Designing a minibinder for an N-acetyltransferase

The target is an N-acetyltransferase from Comamonadaceae.

Target sequence: MLREATLVELKTARLMLRPPQRQDFERYADLRANEATCRFIGGPCGRHEAWRTFLQLGGSWFLQAFGPFSVLDQTSGRWLGYAGPWYPQGWPCPEVIYALHPDCQGLGLAREALAVVADWVFTQQGWENISHFIHPDNIASQRLAAHLGAQNQGPGQLPEPWQAMPFDIWRLSRQQWQSHLSLHQALPGAP

Starting binder: SLVDEVDRRFARLTPDQQRRVRISVGAFRAFFGLDVDDPEELRIIARLALWRIRQVIEEDARQ

A model of the two together, with the target as the first chain:
């Protein structure tokens, strides 16, 4: 089995998603230093804190066999950000998190990444529900969650250090996801 | 060998336990860039696999 251990890989038209690798750290640290990108995830941080949080992404995969993927441009291999399931100790329910570099905004790449992640967690991890914890001022993330078929369940709370930040819980069931896919597949020319 | 021990214990796992071990070991190997053709690095991967095999059994038994 050790020579045959398979890296989980998800592919879309423009993206390749795989578990984090050590070489991803430089681009990850750049993302975490960006004020605009980090506005709704606790603000920007320095390189040493970025390293600690980067280890947590890898640790999720080591300990739970799921976690956030590194999101790569499929053609160039350039690291664009992360997206995937996230269920740390003390979370009220499993969520899907994401962050992409600012130059990826407005291109539908986050939607593309989250769609393939949702399919993976529902079909390969057997999850019945996923959530997005979204700041009420984060309109872009709310629109994306709604587009994927999630519904706002009202306010929720995350444990320390997040307990003072307001979050709404947006939830998507496996059944809602299957209905969402059937609707889009049944409509000619639908995006 | 240590690799043979891994294969014997892995074969006794359920399909879901096998999936969890494969993903964890593959993610660990990729994260650190470990080479299965390097004998020392293969031993590291094998020890992680044995540990993870034990953990998935314990996780399921706790339910």
């Amino acid at each position: 089995m050790l020579r045959e251990a398979t890296l989980v890989e998800l592919k879309t038209a423009r993206l390749m998603l795989r578990p984090p690798q050590r070489q991803d750290f430089e681009r990850y640290a750049d993302l975490r230093a960006n004020e605009a990108t980090c506005r709704f995830i606790g603000g920007p941080c320095g390189r040493h804190e970025a390293w600690r949080t980067f280890l947590q992404l890898g640790g999720s995969w080591f300990l739970q066999a799921f976690g956030p993927f590194s999101v790569l441009d499929q053609t160039s291999g350039r690291w664009l950000g992360y997206a995937g399931p996230w269920y740390p100790q003390g979370w009220p329910c499993p969520e899907v998190i994401y962050a992409l570099h600012p130059d990826c905004q407005g291109l539908g790449l986050a939607r593309e990444a989250l769609a393939v992640v949702a399919d993976w967690v529902f079909t390969q991890q057997g999850w019945e529900n996923i959530s997005h914890f979204i700041h009420p001022d984060n309109i872009a993330s709310q629109r994306l969650a709604a587009h994927l078929g999630a519904q706002n369940q009202g306010p929720g709370q995350l444990p320390e250090p997040w307990q003072a930040m307001p979050f709404d819980i947006w939830r998507l069931s496996r059944q809602q996801w299957q209905s969402h896919l059937s609707l889009h597949q049944a409509l000619p020319g639908a995006p | 060998s240590l690799v043979d021990e891994v294969d014997r214990r892995f074969a006794r796992l359920t399909p879901d336990q096998q999936r969890r071990v494969r993903i964890s070991v593959g993610a660990f190997r990729a994260f650190f860039g470990l080479d299965v053709d390097d004998p020392e690095e293969l031993r590291i991967i094998a020890r992680l696999a044995l540990w993870r095999i034990r953990q998935v059994i314990e996780e399921d038994a706790r339910q």

Nothing here has been measured: all structures and effects on binding are a model's predictions.

1. What happens when the binder's third helix takes Leu48→Phe/Ala49→Ser? Prediction: the variant ranks higher and becomes the running best. Leu48 has no lasting contact with the target, whereas Phe48 reaches target Phe62, plausibly a favorable meeting of aromatic rings. Residue 49 only grazes the target's N-terminus in either form. The new ring is the likelier cause, though the two effects are not separated.

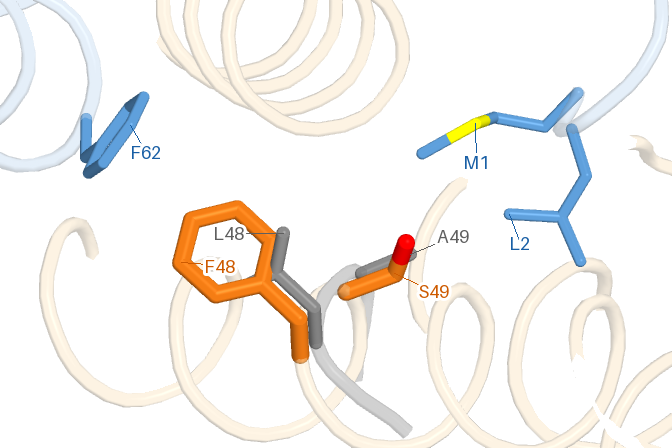
Leu48→Phe/Ala49→Ser, with old side chains in gray, new ones in orange, and target Met1, Leu2 and Phe62 in blue. In every panel, a dashed line is a polar contact in that particular model; only those that persist from model to model count as bonds in the text.

2. How does Arg22→Gly/Phe31→Ala, in the binder's second helix, fare? Prediction: it comes out far behind the running best. Phe31 lies against target Pro20, Phe54, Leu55, Gly58 and Phe62. Alanine keeps a backbone hydrogen bond to target Arg22 but packs against Phe62 alone, probably leaving this hydrophobic patch poorly covered. Binder residue 22 hardly meets the target either way, although glycine could also loosen the helix.

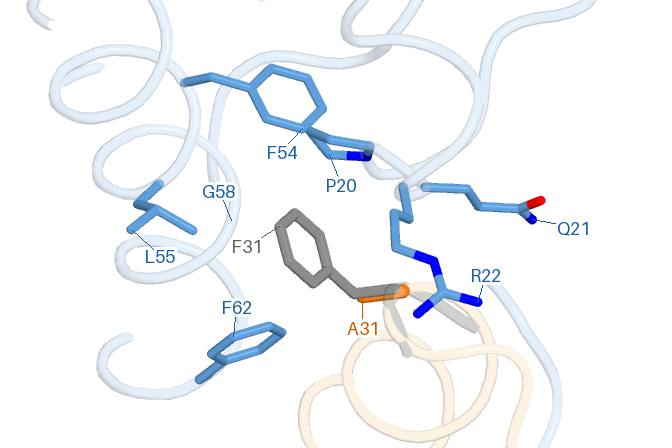
Phe31→Ala among target Pro20, Arg22, Phe54, Leu55, Gly58 and Phe62.

3. What about Ile23→Arg/Ala27→Ser, two polar substitutions in the same helix? Prediction: the pair is deleterious and is dropped. Ile23 rests on target Val8, Trp61 and Ala65. Arginine gives up Trp61 while reaching target Trp120 and hydrogen bonding to Gln125 and the Gln124 backbone. Ser27 keeps alanine's contact with target Trp61 but loses Pro19. The new hydrogen bonds apparently do not repay the lost nonpolar packing.

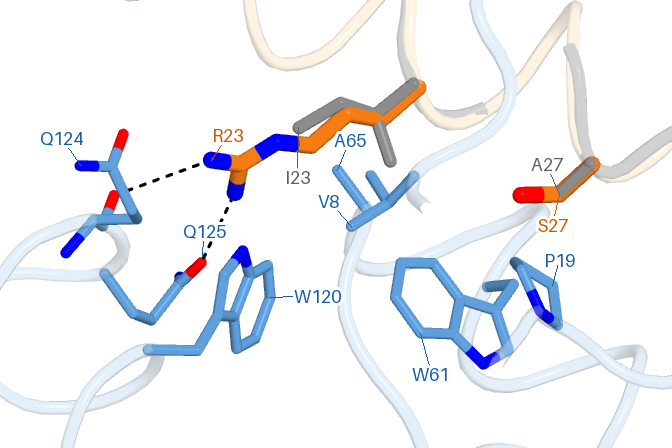
Ile23→Arg/Ala27→Ser with target Val8, Pro19, Trp61, Ala65, Trp120, Gln124 and Gln125.

4. What does Gly26→Ala do in the second helix? Prediction: computed affinity rises, and the mutation joins the running best. Glycine only skims target Ala5, Thr6 and Leu7, while alanine settles against all three. Its methyl group probably fills a small gap, and alanine's greater preference for helices may help too.

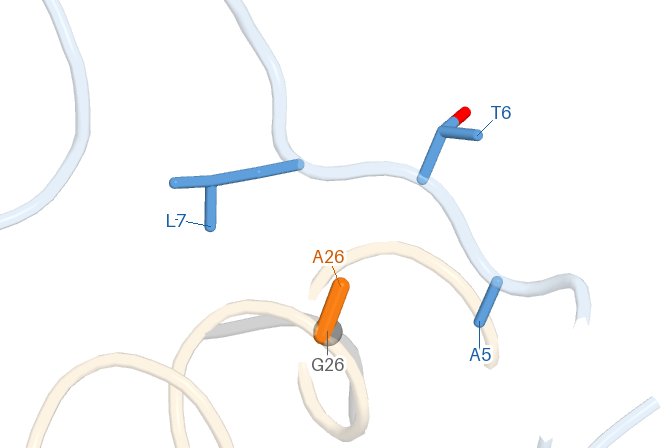
Gly26→Ala beside target Ala5, Thr6 and Leu7.

5. And if that change is reversed alongside a third-helix mutation, as Ala26→Gly/Arg47→Glu? Prediction: the variant ranks about level, so the running best keeps Ala26 and Arg47. Packing against target Ala5, Thr6 and Leu7 fades, and binder Val36 leaves target Arg3. Residue 47 has no steady partner on the target in either form. Glu47 may offset the loss of alanine, but the contacts do not show how.

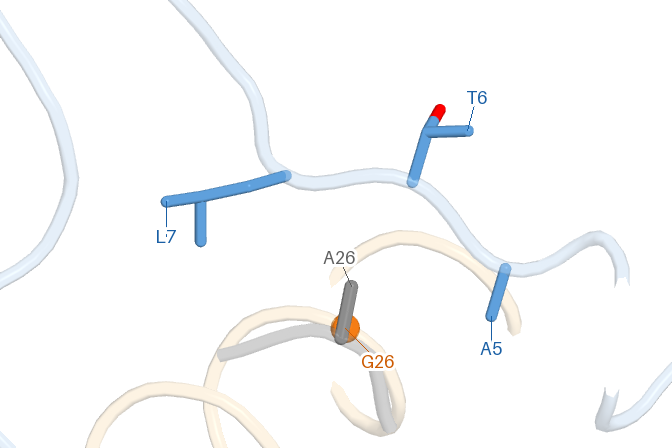
Ala26→Gly beside target Ala5, Thr6 and Leu7.

6. How does Trp51→Phe, a smaller aromatic in the third helix, compare? Prediction: it is neutral, and Trp51 stays. Both side chains lean on target Leu63, which suggests that one ring is enough for this contact.

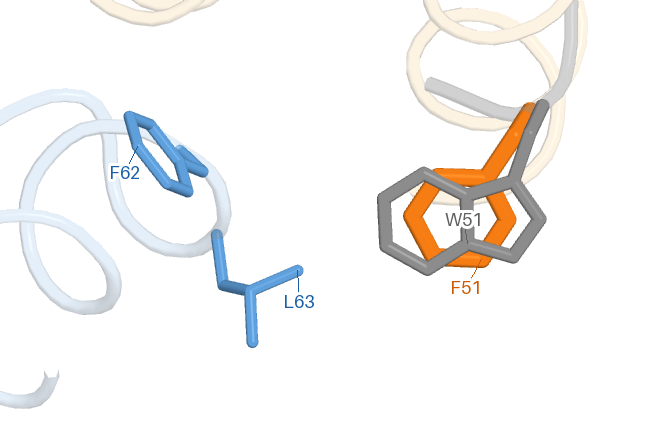
Trp51→Phe near target Phe62 and Leu63.

7. What follows from Phe31→Met/Gln55→Trp? Prediction: modelled affinity falls sharply, and neither mutation is kept. Methionine holds the backbone hydrogen bond to target Arg22 and still meets Phe54, Gly58 and Phe62, but loses Pro20 and Leu55. A flexible chain may cover this patch less well than a flat ring. In the third helix, Trp55 loses glutamine's faint contact with target Leu63 and may share the blame.

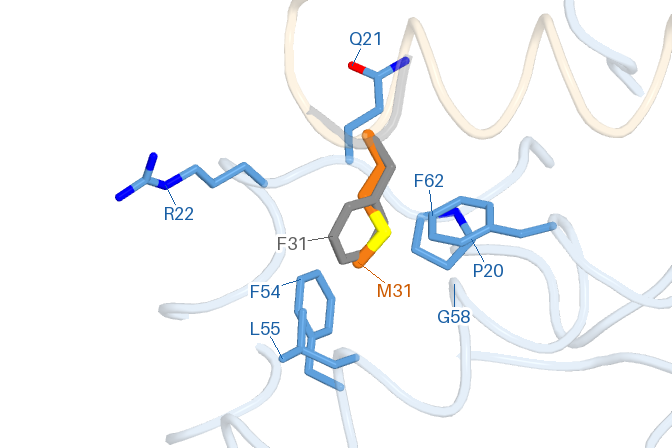
Phe31→Met among target Pro20, Arg22, Phe54, Leu55, Gly58 and Phe62.

8. Where does Val3→Tyr/Phe31→Trp, with two larger side chains, land? Prediction: it ranks lower than the running best. First-helix residue 3 touches target Leu2 either way. Trp31 retains phenylalanine's packing partners and adds target Gln21 and Arg22, but loses the backbone hydrogen bond to Arg22. Binder Asp7 also loses its bond to the target's Met1 backbone, while binder Arg19 gains one to the target's Gln124 backbone. The bulkier residues may nudge the binder out of position.

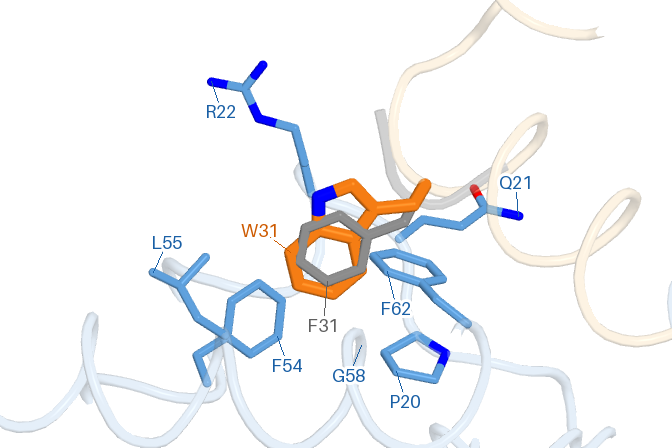
Phe31→Trp among target Pro20, Gln21, Arg22, Phe54, Leu55 and Phe62.

9. What is the effect of Val36→Glu in a binder loop? Prediction: expected affinity is about unchanged, and valine stays. Val36 lies against target Arg3, whereas glutamate only brushes it and forms no salt bridge despite the opposite charge. Binder Leu42 leaves target Leu2, and binder Arg19 gains a hydrogen bond to the target's Gln124 backbone. These changes may be minor or may cancel.

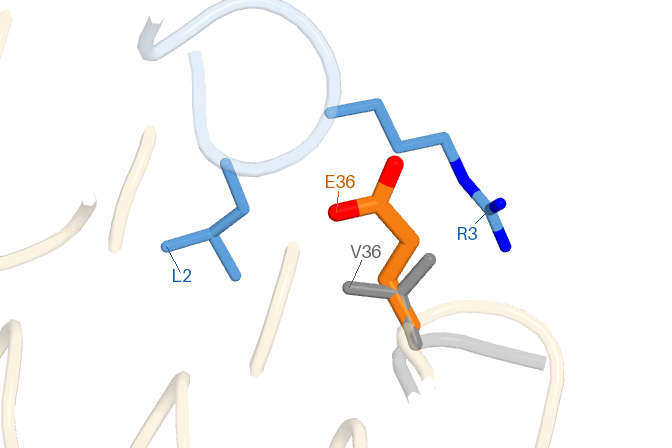
Val36→Glu near target Leu2 and Arg3.

10. How does the binder respond to Arg29→Met/Ser49→Ala? Prediction: the pair is neutral and is not adopted. Methionine loses the hydrogen bonds from second-helix Arg29 to the backbone of target Leu2 and Ala5, while residue 49 remains marginal. Binder Ile45 takes over from Val3 and Leu42 against target Leu2, suggesting that this end of the target accepts several arrangements.

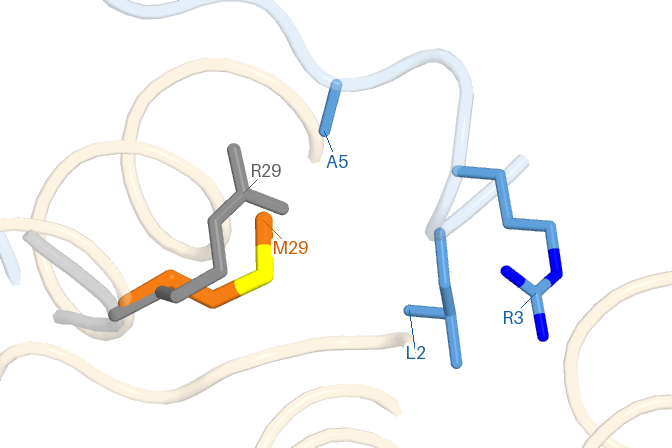
Arg29→Met near target Leu2, Arg3 and Ala5.

11. What comes of Val6→Leu in the first helix? Prediction: it roughly ties with the running best, which stands. Either side chain meets target Met1 and Leu2, so the extra carbon finds no new partner. Elsewhere, binder Phe31 adds packing against target Arg22, and binder Val3 parts from target Leu2.

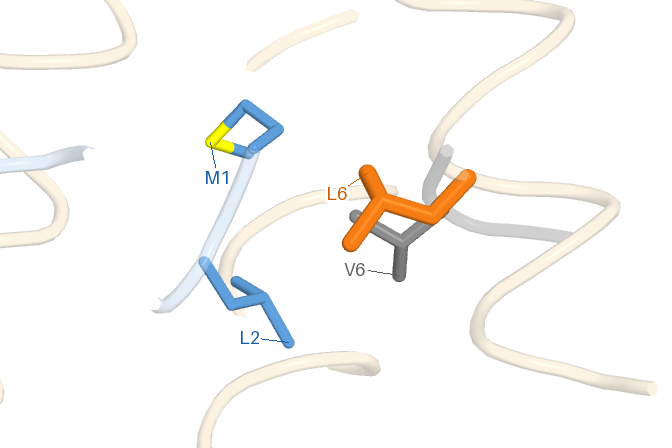
Val6→Leu beside target Met1 and Leu2.

12. Which way does Ile23→Gln/Arg52→Tyr move the design? Prediction: the variant is far inferior by the score and is discarded. Gln23 trades contact with target Trp61 for hydrogen bonds to Gln125 and the Ala65 backbone. Third-helix Arg52 hydrogen bonds to the backbone of target Phe62 and Leu63, while tyrosine merely rests on Leu63. Binder Ser24 also loses its bond to the target's Trp61 backbone, though it gains contact with Ala65. Arginine probably suits the exposed carbonyls near the end of this target helix, but either mutation could be costly.

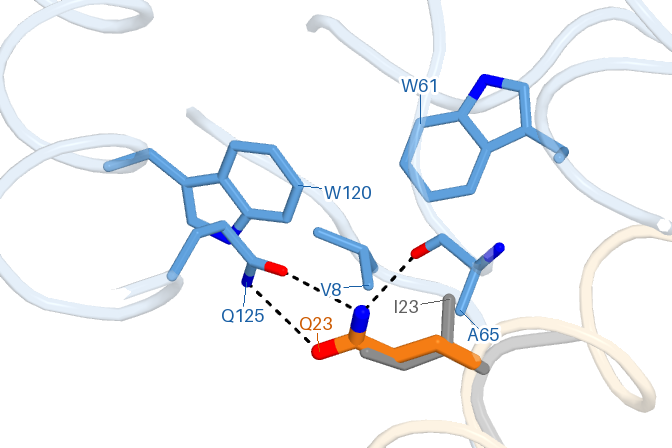
Ile23→Gln with target Val8, Trp61, Ala65, Trp120 and Gln125.

13. What should we expect of Trp51→Phe/Arg54→Glu in the third helix? Prediction: it comes out ahead, and both mutations enter the running best. Phe51 keeps the contact with target Leu63, and neither Arg54 nor Glu54 steadily touches the target. Since Trp51→Phe alone is neutral in variant 6, Glu54 seems to make the difference, by itself or together with Phe51. The contacts do not explain why; charge balance is one possibility.

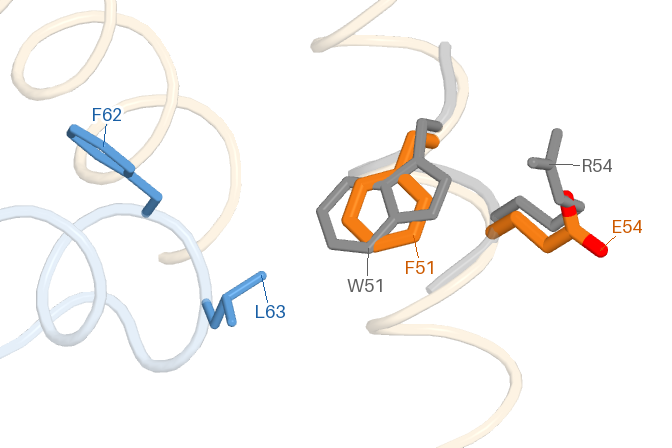
Trp51→Phe/Arg54→Glu with target Phe62 and Leu63.

14. Where does Leu42→Val, also in the third helix, rank? Prediction: it is about even, and leucine is retained. The shorter valine scarcely reaches target Leu2, which also loses binder Val6 but gains binder Ile45. A hydrophobic neighbor again appears able to fill in.

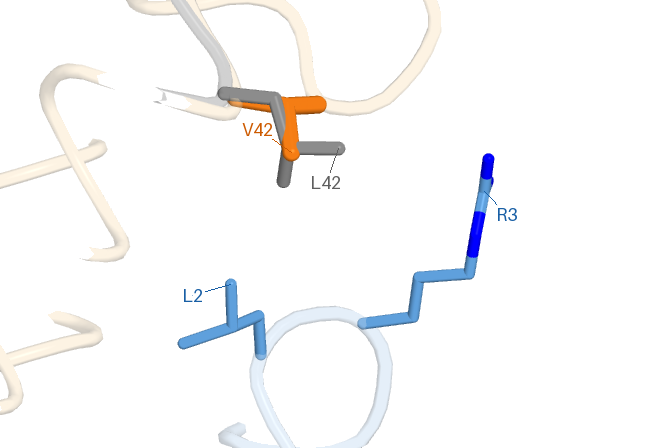
Leu42→Val near target Leu2 and Arg3.

15. How does Asp7→Leu/Arg52→Tyr fare? Prediction: computed affinity falls steeply, and the running best stands. First-helix Leu7 loses aspartate's hydrogen bond to the target's Met1 backbone, although binder Val21 and Val25 now meet Met1. As in variant 12, binder residues 52 and 24 lose bonds to the backbone of target Trp61, Phe62 and Leu63. Two large setbacks sharing Tyr52 point to Arg52 as important, though neither isolates it.

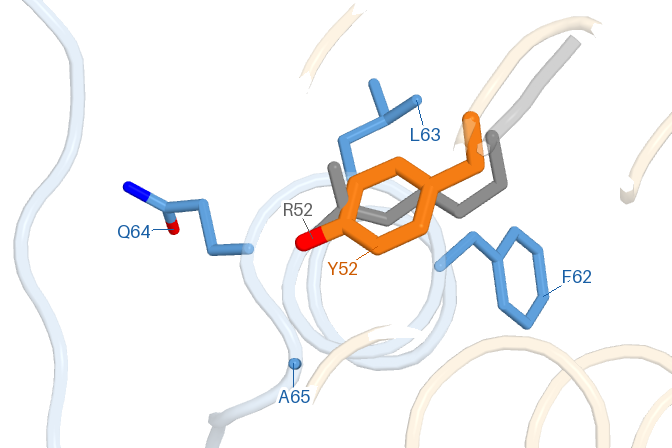
Arg52→Tyr beside target Phe62, Leu63, Gln64 and Ala65.

The best design overall is variant 13, carrying Gly26→Ala/Leu48→Phe/Ala49→Ser/Trp51→Phe/Arg54→Glu. It ranks far higher than the starting binder, and its interface is predicted with confidence.

Final binder: SLVDEVDRRFARLTPDQQRRVRISVAAFRAFFGLDVDDPEELRIIARFSLFRIEQVIEEDARQ

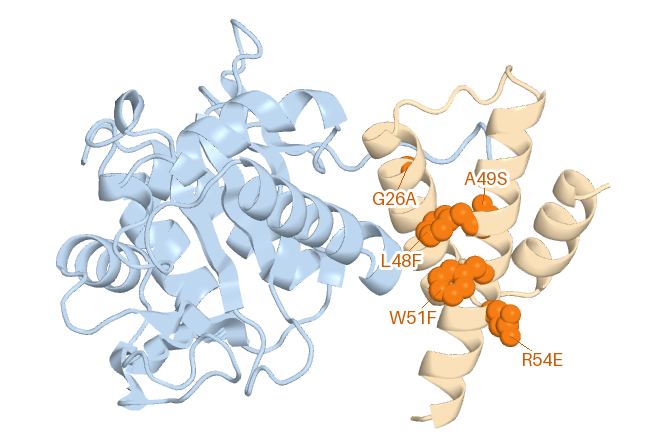
The final complex, with the target in pale blue, the binder in pale orange, and side chains that differ from the start as orange spheres.

What, then, does this target want? The predictions favor a binder whose second helix carries most of the interface: phenylalanine at 31 on the hydrophobic patch around target Phe54, Leu55 and Phe62, nonpolar Ile23 and Ala27 against target Trp61, and alanine at 26 beside target Ala5 to Leu7. Binder Phe28, Phe32 and Phe48 gather further rings around target Phe62, and either aromatic tried at 51 covers target Leu63. Binder Ser24 and Arg52 supply hydrogen bonds to the target backbone from Trp61 to Leu63. Away from the interface, binder Glu54 is favored alongside Phe51, while contacts with target Leu2 and Arg3 appear forgiving.

The predictions disfavor alanine, methionine or tryptophan at binder position 31, polar replacements at 23 and 27, and tyrosine at 52, with the caution that each of these is seen only in a double mutation.